Target, a carrier domain-containing protein from Acetobacteraceae: MLQLAAIPSIPHLPRLRTVLCDVLGVPHAKASLDLDLAEALACDEHDRHEVVVAMDVHYGIAVRDDEVEACETIADILRLVAAKHAQERRLYN

Starting antibody Fv, with each chain numbered sequentially: VH: EVQLVESGGGLVQPGKSLKLSCEASGFTFDDYNMHWVRQAPGRGLESVAYISDDGSSTKYADAVKGRFTVSRDNAKNLLFLQMNILKSEDTAMYYCARDPLGLEYWGQGTMVTVSS VL: DIQMTQSPSSLPASLGDRVTINCQASQDIRRNLNWYQQKPGKAPKLLIYYTNVLADGVPSRFSGSGSGRDSSFTISSLESEDIGSYYCQQDRRRPLTFGPGTKLEIK

This is the structural model for those sequences.
């Protein structure tokens, strides 16, 4: 019998960006994709871990702390999350 | 769905100016960074200009810095490339493209020929 | 700017061959490496992003690997429709930069 558990849809790019801004504490300003996590947002190890937790909680995507550490910008996190989502879709196809 | 359409290319003399446009549709334009990429006949791909989603940040290839200006009108879903002081080595097909998950969407290109 | 190189520049191959194209960056680009195919007269087509993620609709015979400064692209079994030019491109730093390209030819 096929498993019927749906893989959560990754939200439209703007929604994922909004979730990341909320997690990282970027108030009201629309964060540029180029925004540097360390220099502009003072994003530390704890903040990066909160991204890992948020991806699991909101989307069921398993992202490792060291993978988020390798990200320098919000765009990098979007690429990582999209890559993980694509990987999980392949497993269920 | 997602479409990018370039226009404004043509034949121009060296030293003259030309303005290219790219019209975007099928997506929320102001959520994405945009790029101009060119390809001279028989040559490889060269990134020319970058502009951030809100227009606040731009970057240029060294070969065009000081001569080309990228801009965008987010209310009209338009991307522009103002090309001044054109040189024969600027002869190329010019594409607009959308990031950040690779350059997944490209326009058809508009040809710019700089010749006497 | 980050300089990108590719090898080989021209690659004659036979149908069914395993084909590998290498790409090097002048500095660490982590996994920020994309691959494009271009056919004559056409806009480039994204095949792979983030080192090894196939773009939608791309056949599984295409693959990518690498990290840091070194990346590679492989076609497991060459088909006639794979003729064209292949470009690597980094998106770690702006401006985005492309490798010089590899022209894949059937011999």
């Amino acid at each position: 019998m096929l498993q019927l558990a749906a893989i959560p849809s990754i939200p439209h790019l703007p929604r994922l960006r909004t979730v990341l801004c909320d997690v990282l504490g970027v108030p009201h300003a629309k964060a540029s994709l180029d925004l540097d996590l360390a220099e502009a947002l003072a994003c530390d190890e704890h903040d990066r871990h909160e991204v890992v937790v948020a991806m699991d909680v909101h989307y069921g995507i398993a992202v490792r702390d060291d993978e988020v550490e390798a990200c320098e910008t919000i765009a990098d996190i979007l690429r990582l999350v999209a890559a993980k989502h694509a990987q999980e879709r392949r497993l269920y196809n | 769905e997602v479409q990018l359409v370039e226009s404004g290319g043509g034949l121009v003399q060296p030293g003259k100016s030309l303005k290219l446009s790219c019209e975007a549709s099928g997506f929320t334009f102001d959520d994405y960074n945009m790029h101009w990429v060119r390809q001279a006949p028989g040559r490889g791909l060269e990134s020319v200009a970058y502009i951030s989603d809100d227009g606040s940040s731009t970057k240029y290839a060294d070969a065009v810095k000081g001569r080309f200006t990228v801009s965008r009108d987010n209310a009209k879903n338009l991307l522009f490339l103002q090309m001044n002081i054109l040189k024969s080595e600027d002869t190329a097909m010019y594409y607009c493209a959308r990031d950040p998950l690779g350059l997944e969407y490209w326009g058809q290109g508009t040809m710019v020929t700089v010749s006497s | 700017d980050i300089q990108m190189t590719q090898s080989p520049s021209s690659l004659p191959a036979s149908l069914g061959d395993r084909v590998t194209i290498n790409c090097q960056a002048s500095q660490d680009i982590r996994r920020n490496l994309n691959w494009y195919q271009q056919k004559p007269g056409k806009a480039p087509k994204l095949l792979i992003y983030y080192t090894n993620v196939l773009a939608d609709g791309v056949p599984s015979r295409f693959s990518g690997s690498g990290s840091g400064r070194d990346s590679s692209f492989t076609i497991s079994s060459l088909e006639s429709e794979d003729i064209g030019s292949y470009y690597c491109q980094q998106d770690r730093r702006r401006p985005l930069t492309f490798g010089p390209g590899t022209k894949l030819e059937i011999k």

All structures and effects here are computed rather than measured, with each effect judged by comparing predicted interfaces.

## Design 1: L:Y49T + L:Y50W

L:Y49T + L:Y50W leaves predicted binding about level with the template, the best design so far, which for now is the starting antibody. (H: and L: mark its heavy and light chains; unprefixed residues belong to the target.)

In CDR-L2, tryptophan covers the same helical residues as tyrosine: R79, L80 and A83. The framework change removes only a faint contact with A82. Elsewhere, H:D99 gains a salt bridge to R79 and L:R30 a hydrogen bond to the A70 backbone, with no net benefit. The template stays.

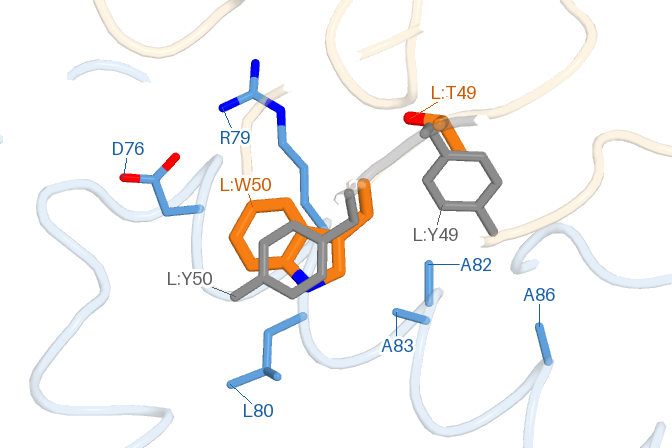
L:Y49T + L:Y50W near R79, L80, A82 and A83, with old side chains gray, new ones orange and target residues blue. Each close-up shows one of several predicted models, with close polar atoms joined by dashes; the text follows the consensus of the predictions, so the two can differ.

## Design 2: H:P100D

H:P100D is computed to be strongly unfavorable and is dropped. This CDR-H3 proline rests against L13 and L33 while its backbone hydrogen-bonds to R79. With aspartate, the antibody can no longer be placed reliably on the target. Burying a charge between leucines is costly, which probably explains the result.

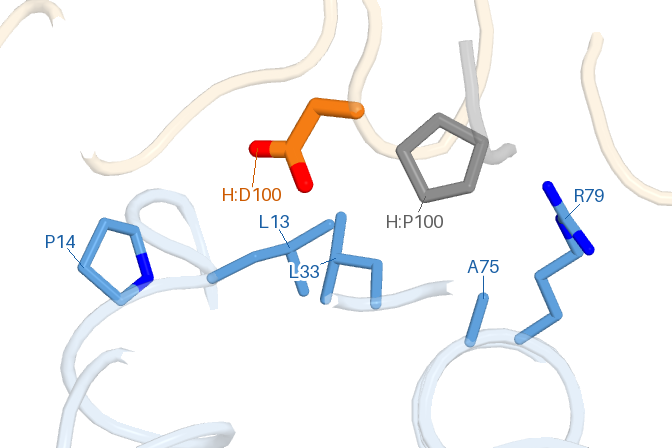
H:P100D beside L13, L33 and R79.

## Design 3: H:D53W + L:Y50Q

H:D53W + L:Y50Q gives a far poorer predicted binder. In the template, H:D53 of CDR-H2 forms a salt bridge with R17 and touches S32, while L:Y50 covers R79, L80 and A83. The variant has no dependable binding geometry. Losing either the charge pair or the aromatic surface could be responsible, and neither change is kept.

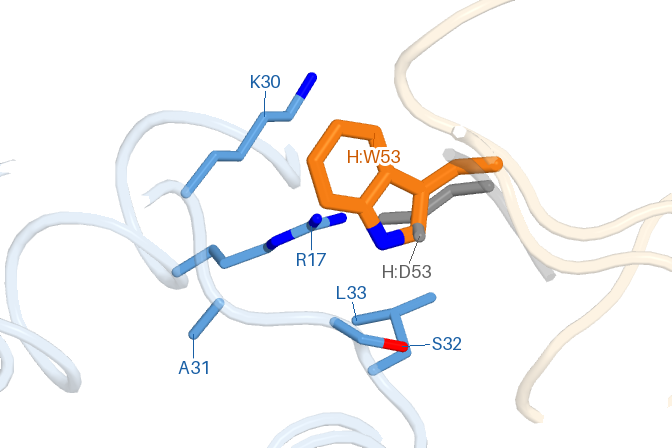
H:D53W near R17, S32 and L33, with the variant laid onto the earlier design's pose.

## Design 4: H:S57Q

With H:S57Q, predicted binding is essentially unchanged. Serine at this CDR-H2 position only grazes D34, and so does glutamine. The longer polar side chain finds no new partner, and the template keeps its serine.

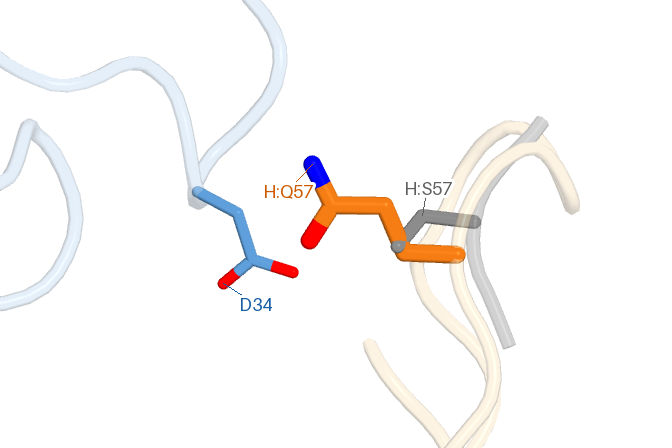
H:S57Q next to D34.

## Design 5: H:L101V

H:L101V is computed to be neutral and is not adopted. Valine in CDR-H3 keeps leucine's contacts with R79 and A82 and adds I10 and L13. L:Y49 also reaches I10, L:D56 hydrogen-bonds to S9, and the L:D91 backbone to R79, but L:N32 loses its hydrogen bond to D76. Either aliphatic residue appears to suit this site.

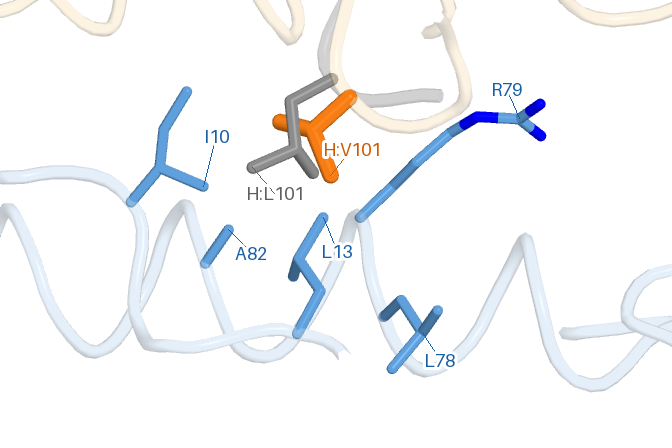
H:L101V among I10, L13, R79 and A82.

## Design 6: H:Y32W + L:R92L

Predicted binding is weaker with H:Y32W + L:R92L. In CDR-H1, tryptophan meets L13 just as tyrosine does. In CDR-L3, arginine lies along E72, forms a salt bridge with it and hydrogen-bonds to the A70 backbone, whereas leucine hardly reaches E72. L:R30 picks up a salt bridge to E72 instead. The lost arginine is the likelier cause, though the pair cannot establish that. Both changes are discarded.

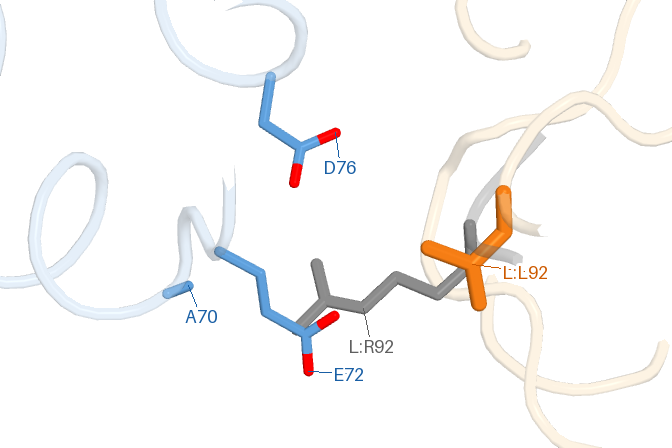
L:R92L facing A70, E72 and D76.

## Design 7: H:N33M

H:N33M yields a better predicted binder and becomes the template. Asparagine in CDR-H1 touches L33 and hydrogen-bonds to D34 in a target loop. Methionine gives up that bond but keeps the L33 contact, and H:D99 gains a salt bridge to R79. That bridge also appears in design 1 without a net gain, so a better hydrophobic match to L33 is the more plausible explanation.

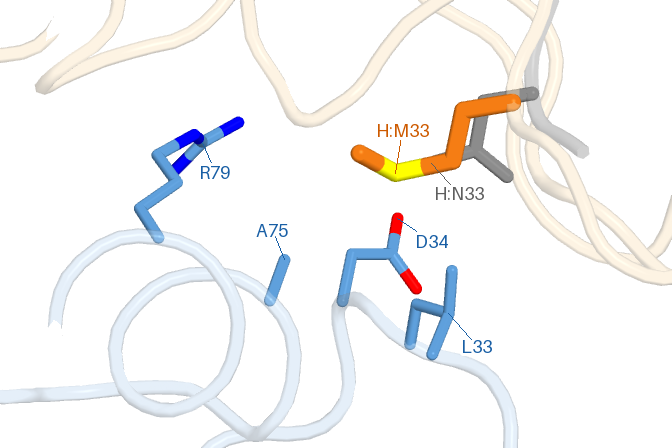
H:N33M near L33, D34 and R79.

## Design 8: H:D54S + L:A55Q

H:D54S + L:A55Q makes no clear difference to predicted binding. H:54 in CDR-H2 only brushes S32 as either aspartate or serine, and L:55 in CDR-L2 makes no lasting contact as alanine or glutamine. These peripheral changes are left behind.

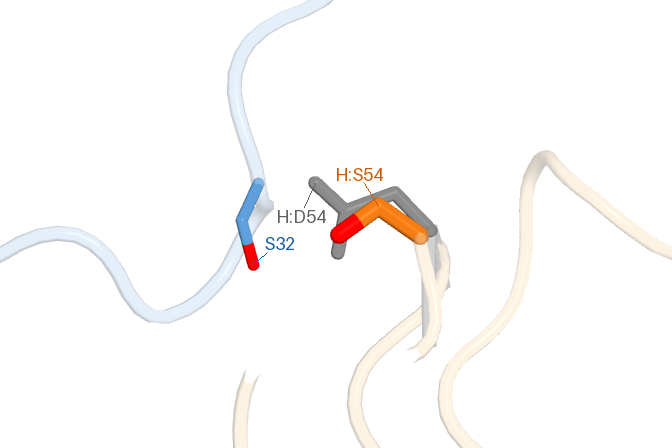
H:D54S beside S32.

## Design 9: H:P100I

H:P100I is computed to be about neutral. In the current template, proline touches L33, whereas isoleucine reaches L13, L33 and L78 and preserves the backbone hydrogen bond to R79. H:L101 also gains contact with L13. Unlike aspartate, isoleucine fits these leucines chemically, yet the wider contact brings no clear advantage. The template is retained.

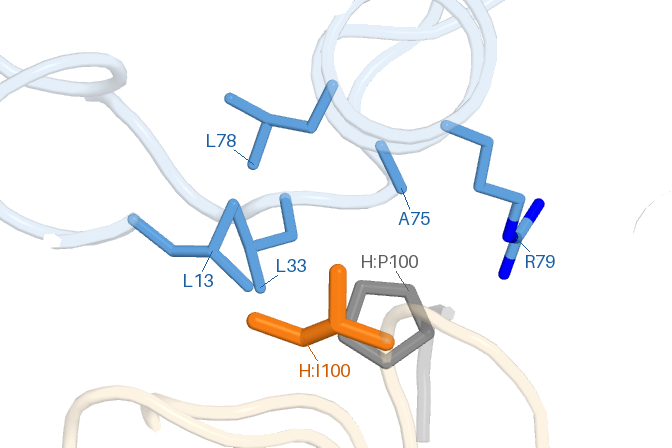
H:P100I among L13, L33, L78 and R79.

## Design 10: L:D91E

L:D91E weakens predicted binding and is set aside. Both acids at this CDR-L3 position lie against R79 and form a salt bridge with it, but with glutamate the antibody backbone here loses its hydrogen bond to R79. A new bond from L:R30 to the A70 backbone does not compensate. The extra methylene probably disturbs a close fit, so matching the charge is not enough.

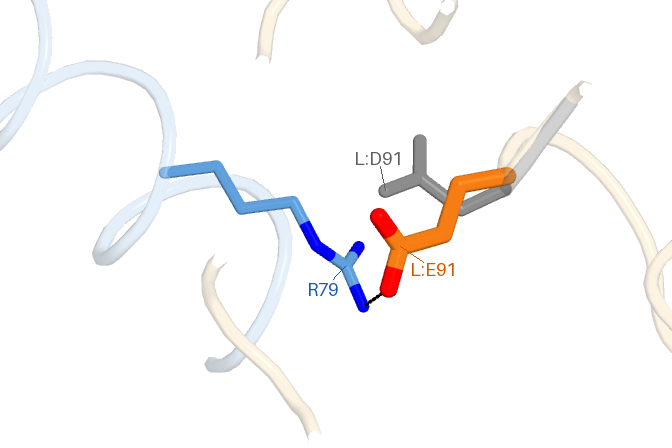
L:D91E facing R79.

## Design 11: H:P100I + L:R94L

Predicted binding is stronger with H:P100I + L:R94L, and both changes enter the template. Isoleucine again reaches L13, L33 and L78, and H:L101 again meets L13. Because H:P100I alone is neutral on the same template, the improvement points to L:R94L or to the combination. The contacts do not explain it: arginine and leucine at this CDR-L3 position both only skim D34.

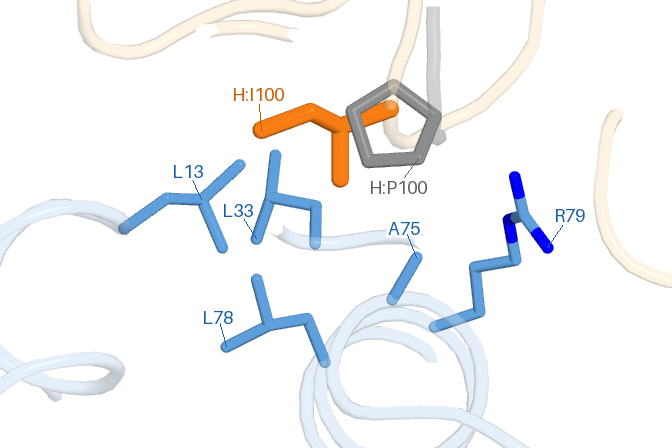
H:P100I with L13, L33, L78 and R79 around it.

## Design 12: H:M33A + H:D53Q

H:M33A + H:D53Q is computed to be unfavorable. Alanine is too short to keep methionine's contact with L33. Glutamine still touches L33 but loses aspartate's salt bridge to R17 and its hydrogen bonds to S32 and the L33 backbone. H:D31 picks up a salt bridge to R17, while H:S57 loses a hydrogen bond to D34. Either change could loosen the hold on this loop, and neither is carried forward.

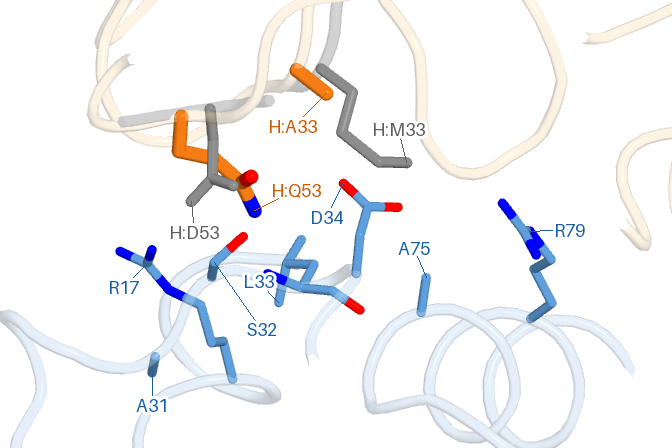
H:M33A + H:D53Q near R17, S32, L33 and D34.

## Design 13: L:R92H

L:R92H makes a much poorer predicted binder. The template's arginine bridges to both E72 and D76 and hydrogen-bonds to the A70 backbone. Histidine, shorter and mostly uncharged, holds no stable contact. L:R30 takes over the bonds to A70 and E72, but H:I100 loses its backbone bond to R79. Together with design 6, this suggests that the acidic patch needs a long, positive side chain at L:92. Arginine stays.

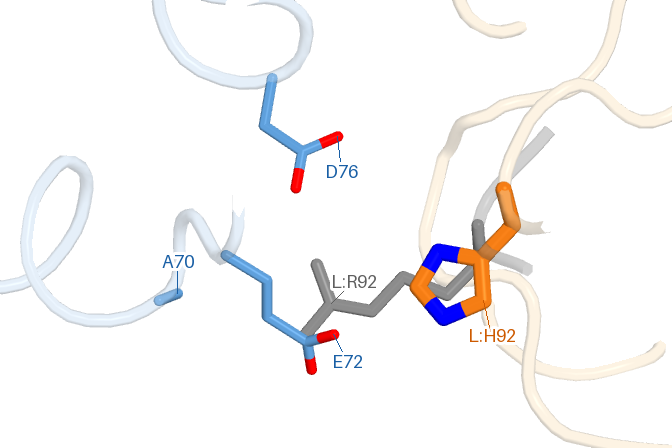
L:R92H opposite A70, E72 and D76.

## Design 14: H:D53W + H:D54W

For H:D53W + H:D54W, predicted binding is weaker. The antibody is modelled in a different pose, without the bonds from H:53 to R17, S32 and L33 or the light touch of H:54 on S32. H:W53 instead meets P11, H12, Y59, G60, I61 and H85, with hydrogen bonds to the backbone of Y59 and G60, and H:W54 lies against E88, R89 and Y92. The bulky rings may not fit the original site, and extensive contacts elsewhere do not make up for it. The template stands.

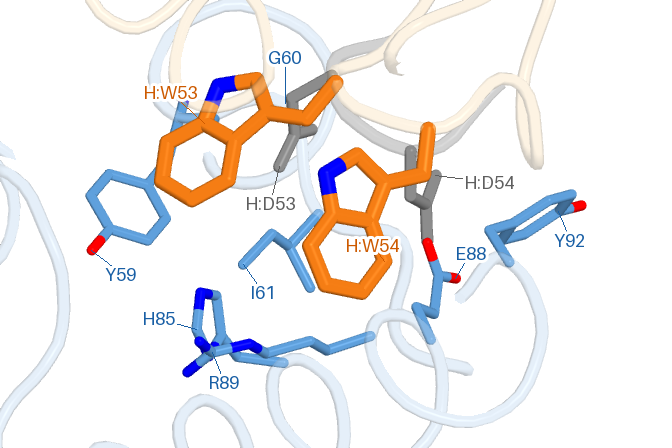
H:D53W + H:D54W near Y59, G60, H85, E88, R89 and Y92, with the old binder laid onto the new pose.

## Design 15: L:A55M

L:A55M leaves predicted binding where it is. Alanine at this CDR-L2 position has no regular partner, while methionine is long enough to reach I10. The hydrophobic pairing is reasonable but seems too peripheral to matter, and it is not kept.

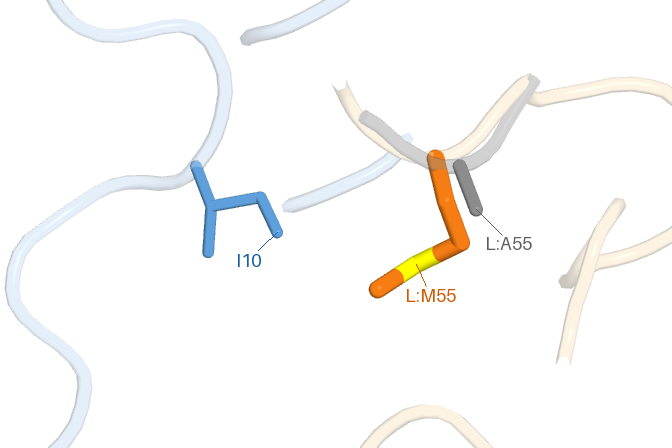
L:A55M next to I10.

## Design 16: L:R30V + L:V53A

L:R30V + L:V53A is computed to be favorable and forms the new template. In CDR-L1, arginine rests on A70, which valine only grazes. In CDR-L2, alanine keeps valine's contact with A83, and the framework residue L:Y49 gains contacts with A82 and A83. A smaller side chain at L:53 may let the light chain settle closer to this helix, but neither change is tested alone, so the credit belongs to the pair.

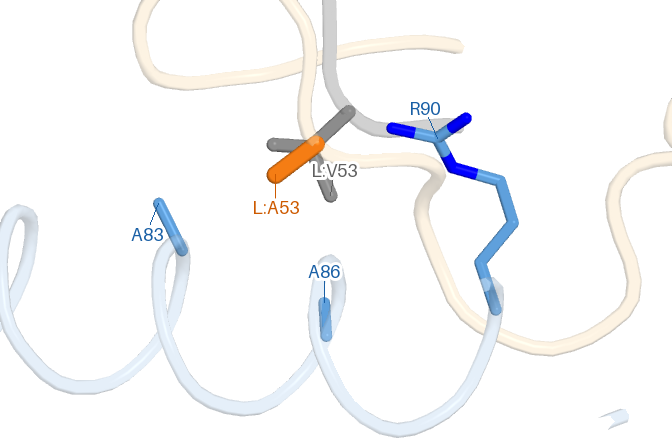
L:V53A near A83, A86 and R90.

## Design 17: L:T51A + L:L96Y

Predicted binding holds steady with L:T51A + L:L96Y. L:51 in CDR-L2 stays clear of the target as threonine or alanine. In CDR-L3, tyrosine adds a hydrogen bond to R79 where leucine has no consistent contact. R79 already has several polar partners, so another may add little. The template is unchanged.

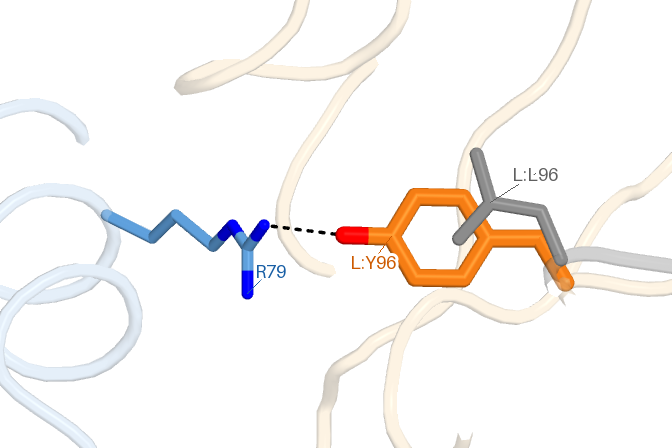
L:T51A + L:L96Y, showing L:Y96 beside R79.

## Design 18: L:A55M

On the updated template, L:A55M is again computed to be neutral. Methionine reaches I10, which alanine does not. H:L101 also gains I10, H:D53 touches S32 and L:D56 hydrogen-bonds to S9, while H:D31 loses its P14 contact and H:D99 its salt bridge to R79. These shifts appear to cancel, and alanine remains.

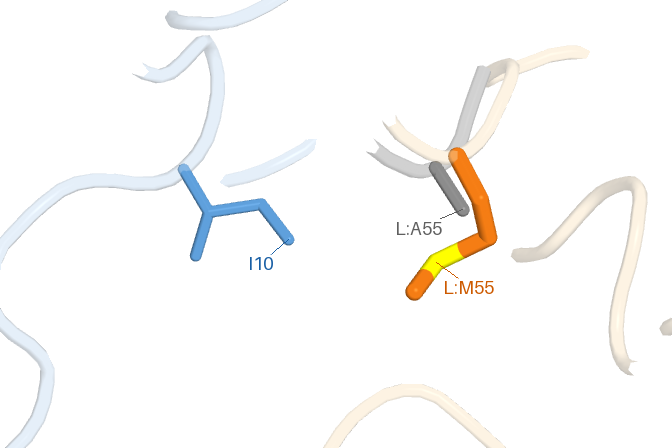
L:A55M alongside I10.

## What the predictions favor

The best design overall is design 16, which carries H:N33M + H:P100I + L:R30V + L:V53A + L:R94L. It is a far better predicted binder than the starting antibody, with a confidently modelled interface.

Its sequence is: VH: EVQLVESGGGLVQPGKSLKLSCEASGFTFDDYMMHWVRQAPGRGLESVAYISDDGSSTKYADAVKGRFTVSRDNAKNLLFLQMNILKSEDTAMYYCARDILGLEYWGQGTMVTVSS VL: DIQMTQSPSSLPASLGDRVTINCQASQDIVRNLNWYQQKPGKAPKLLIYYTNALADGVPSRFSGSGSGRDSSFTISSLESEDIGSYYCQQDRRLPLTFGPGTKLEIK

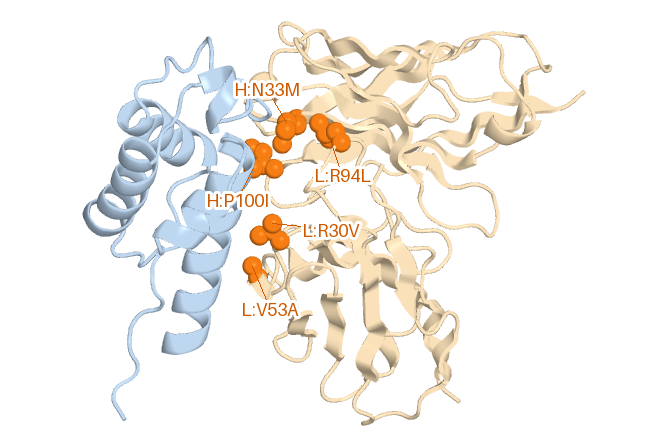
The final complex, with the target pale blue, the antibody pale orange and side chains that differ from the start as orange spheres.

The predictions favor a hydrophobic center. Methionine at H:33 lies against L33, isoleucine at H:100 meets L13, L33 and L78, and leucine at H:101 covers L13, R79 and A82. Proline at H:100 and valine at H:101 are tolerated alternatives. Along the helix bearing L80, A82 and A83, the best design uses aromatic residues at L:49 and L:50 with a small one at L:53. It also has aliphatic residues in place of arginine at L:30 and L:94, though each arrives as part of a pair.

Around that center, the predictions favor closely matched charges. The clearest cases are arginine at L:92 for E72 and D76, and aspartate at L:91 for R79. H:D99 also pairs with R79, and L:R93 with E72. Aspartate at H:53 ties R17 to the S32–L33 loop, and every design that replaces it fares worse, although always alongside another change. H:Y50 and H:S57 supply hydrogen bonds to D34.

The changes to avoid, by these predictions, are an acid at H:100, a longer acid at L:91, a shorter or uncharged residue at L:92, and probably bulky aromatics at H:53. Extra contacts toward I10, or another hydrogen bond to R79, bring no clear computed gain.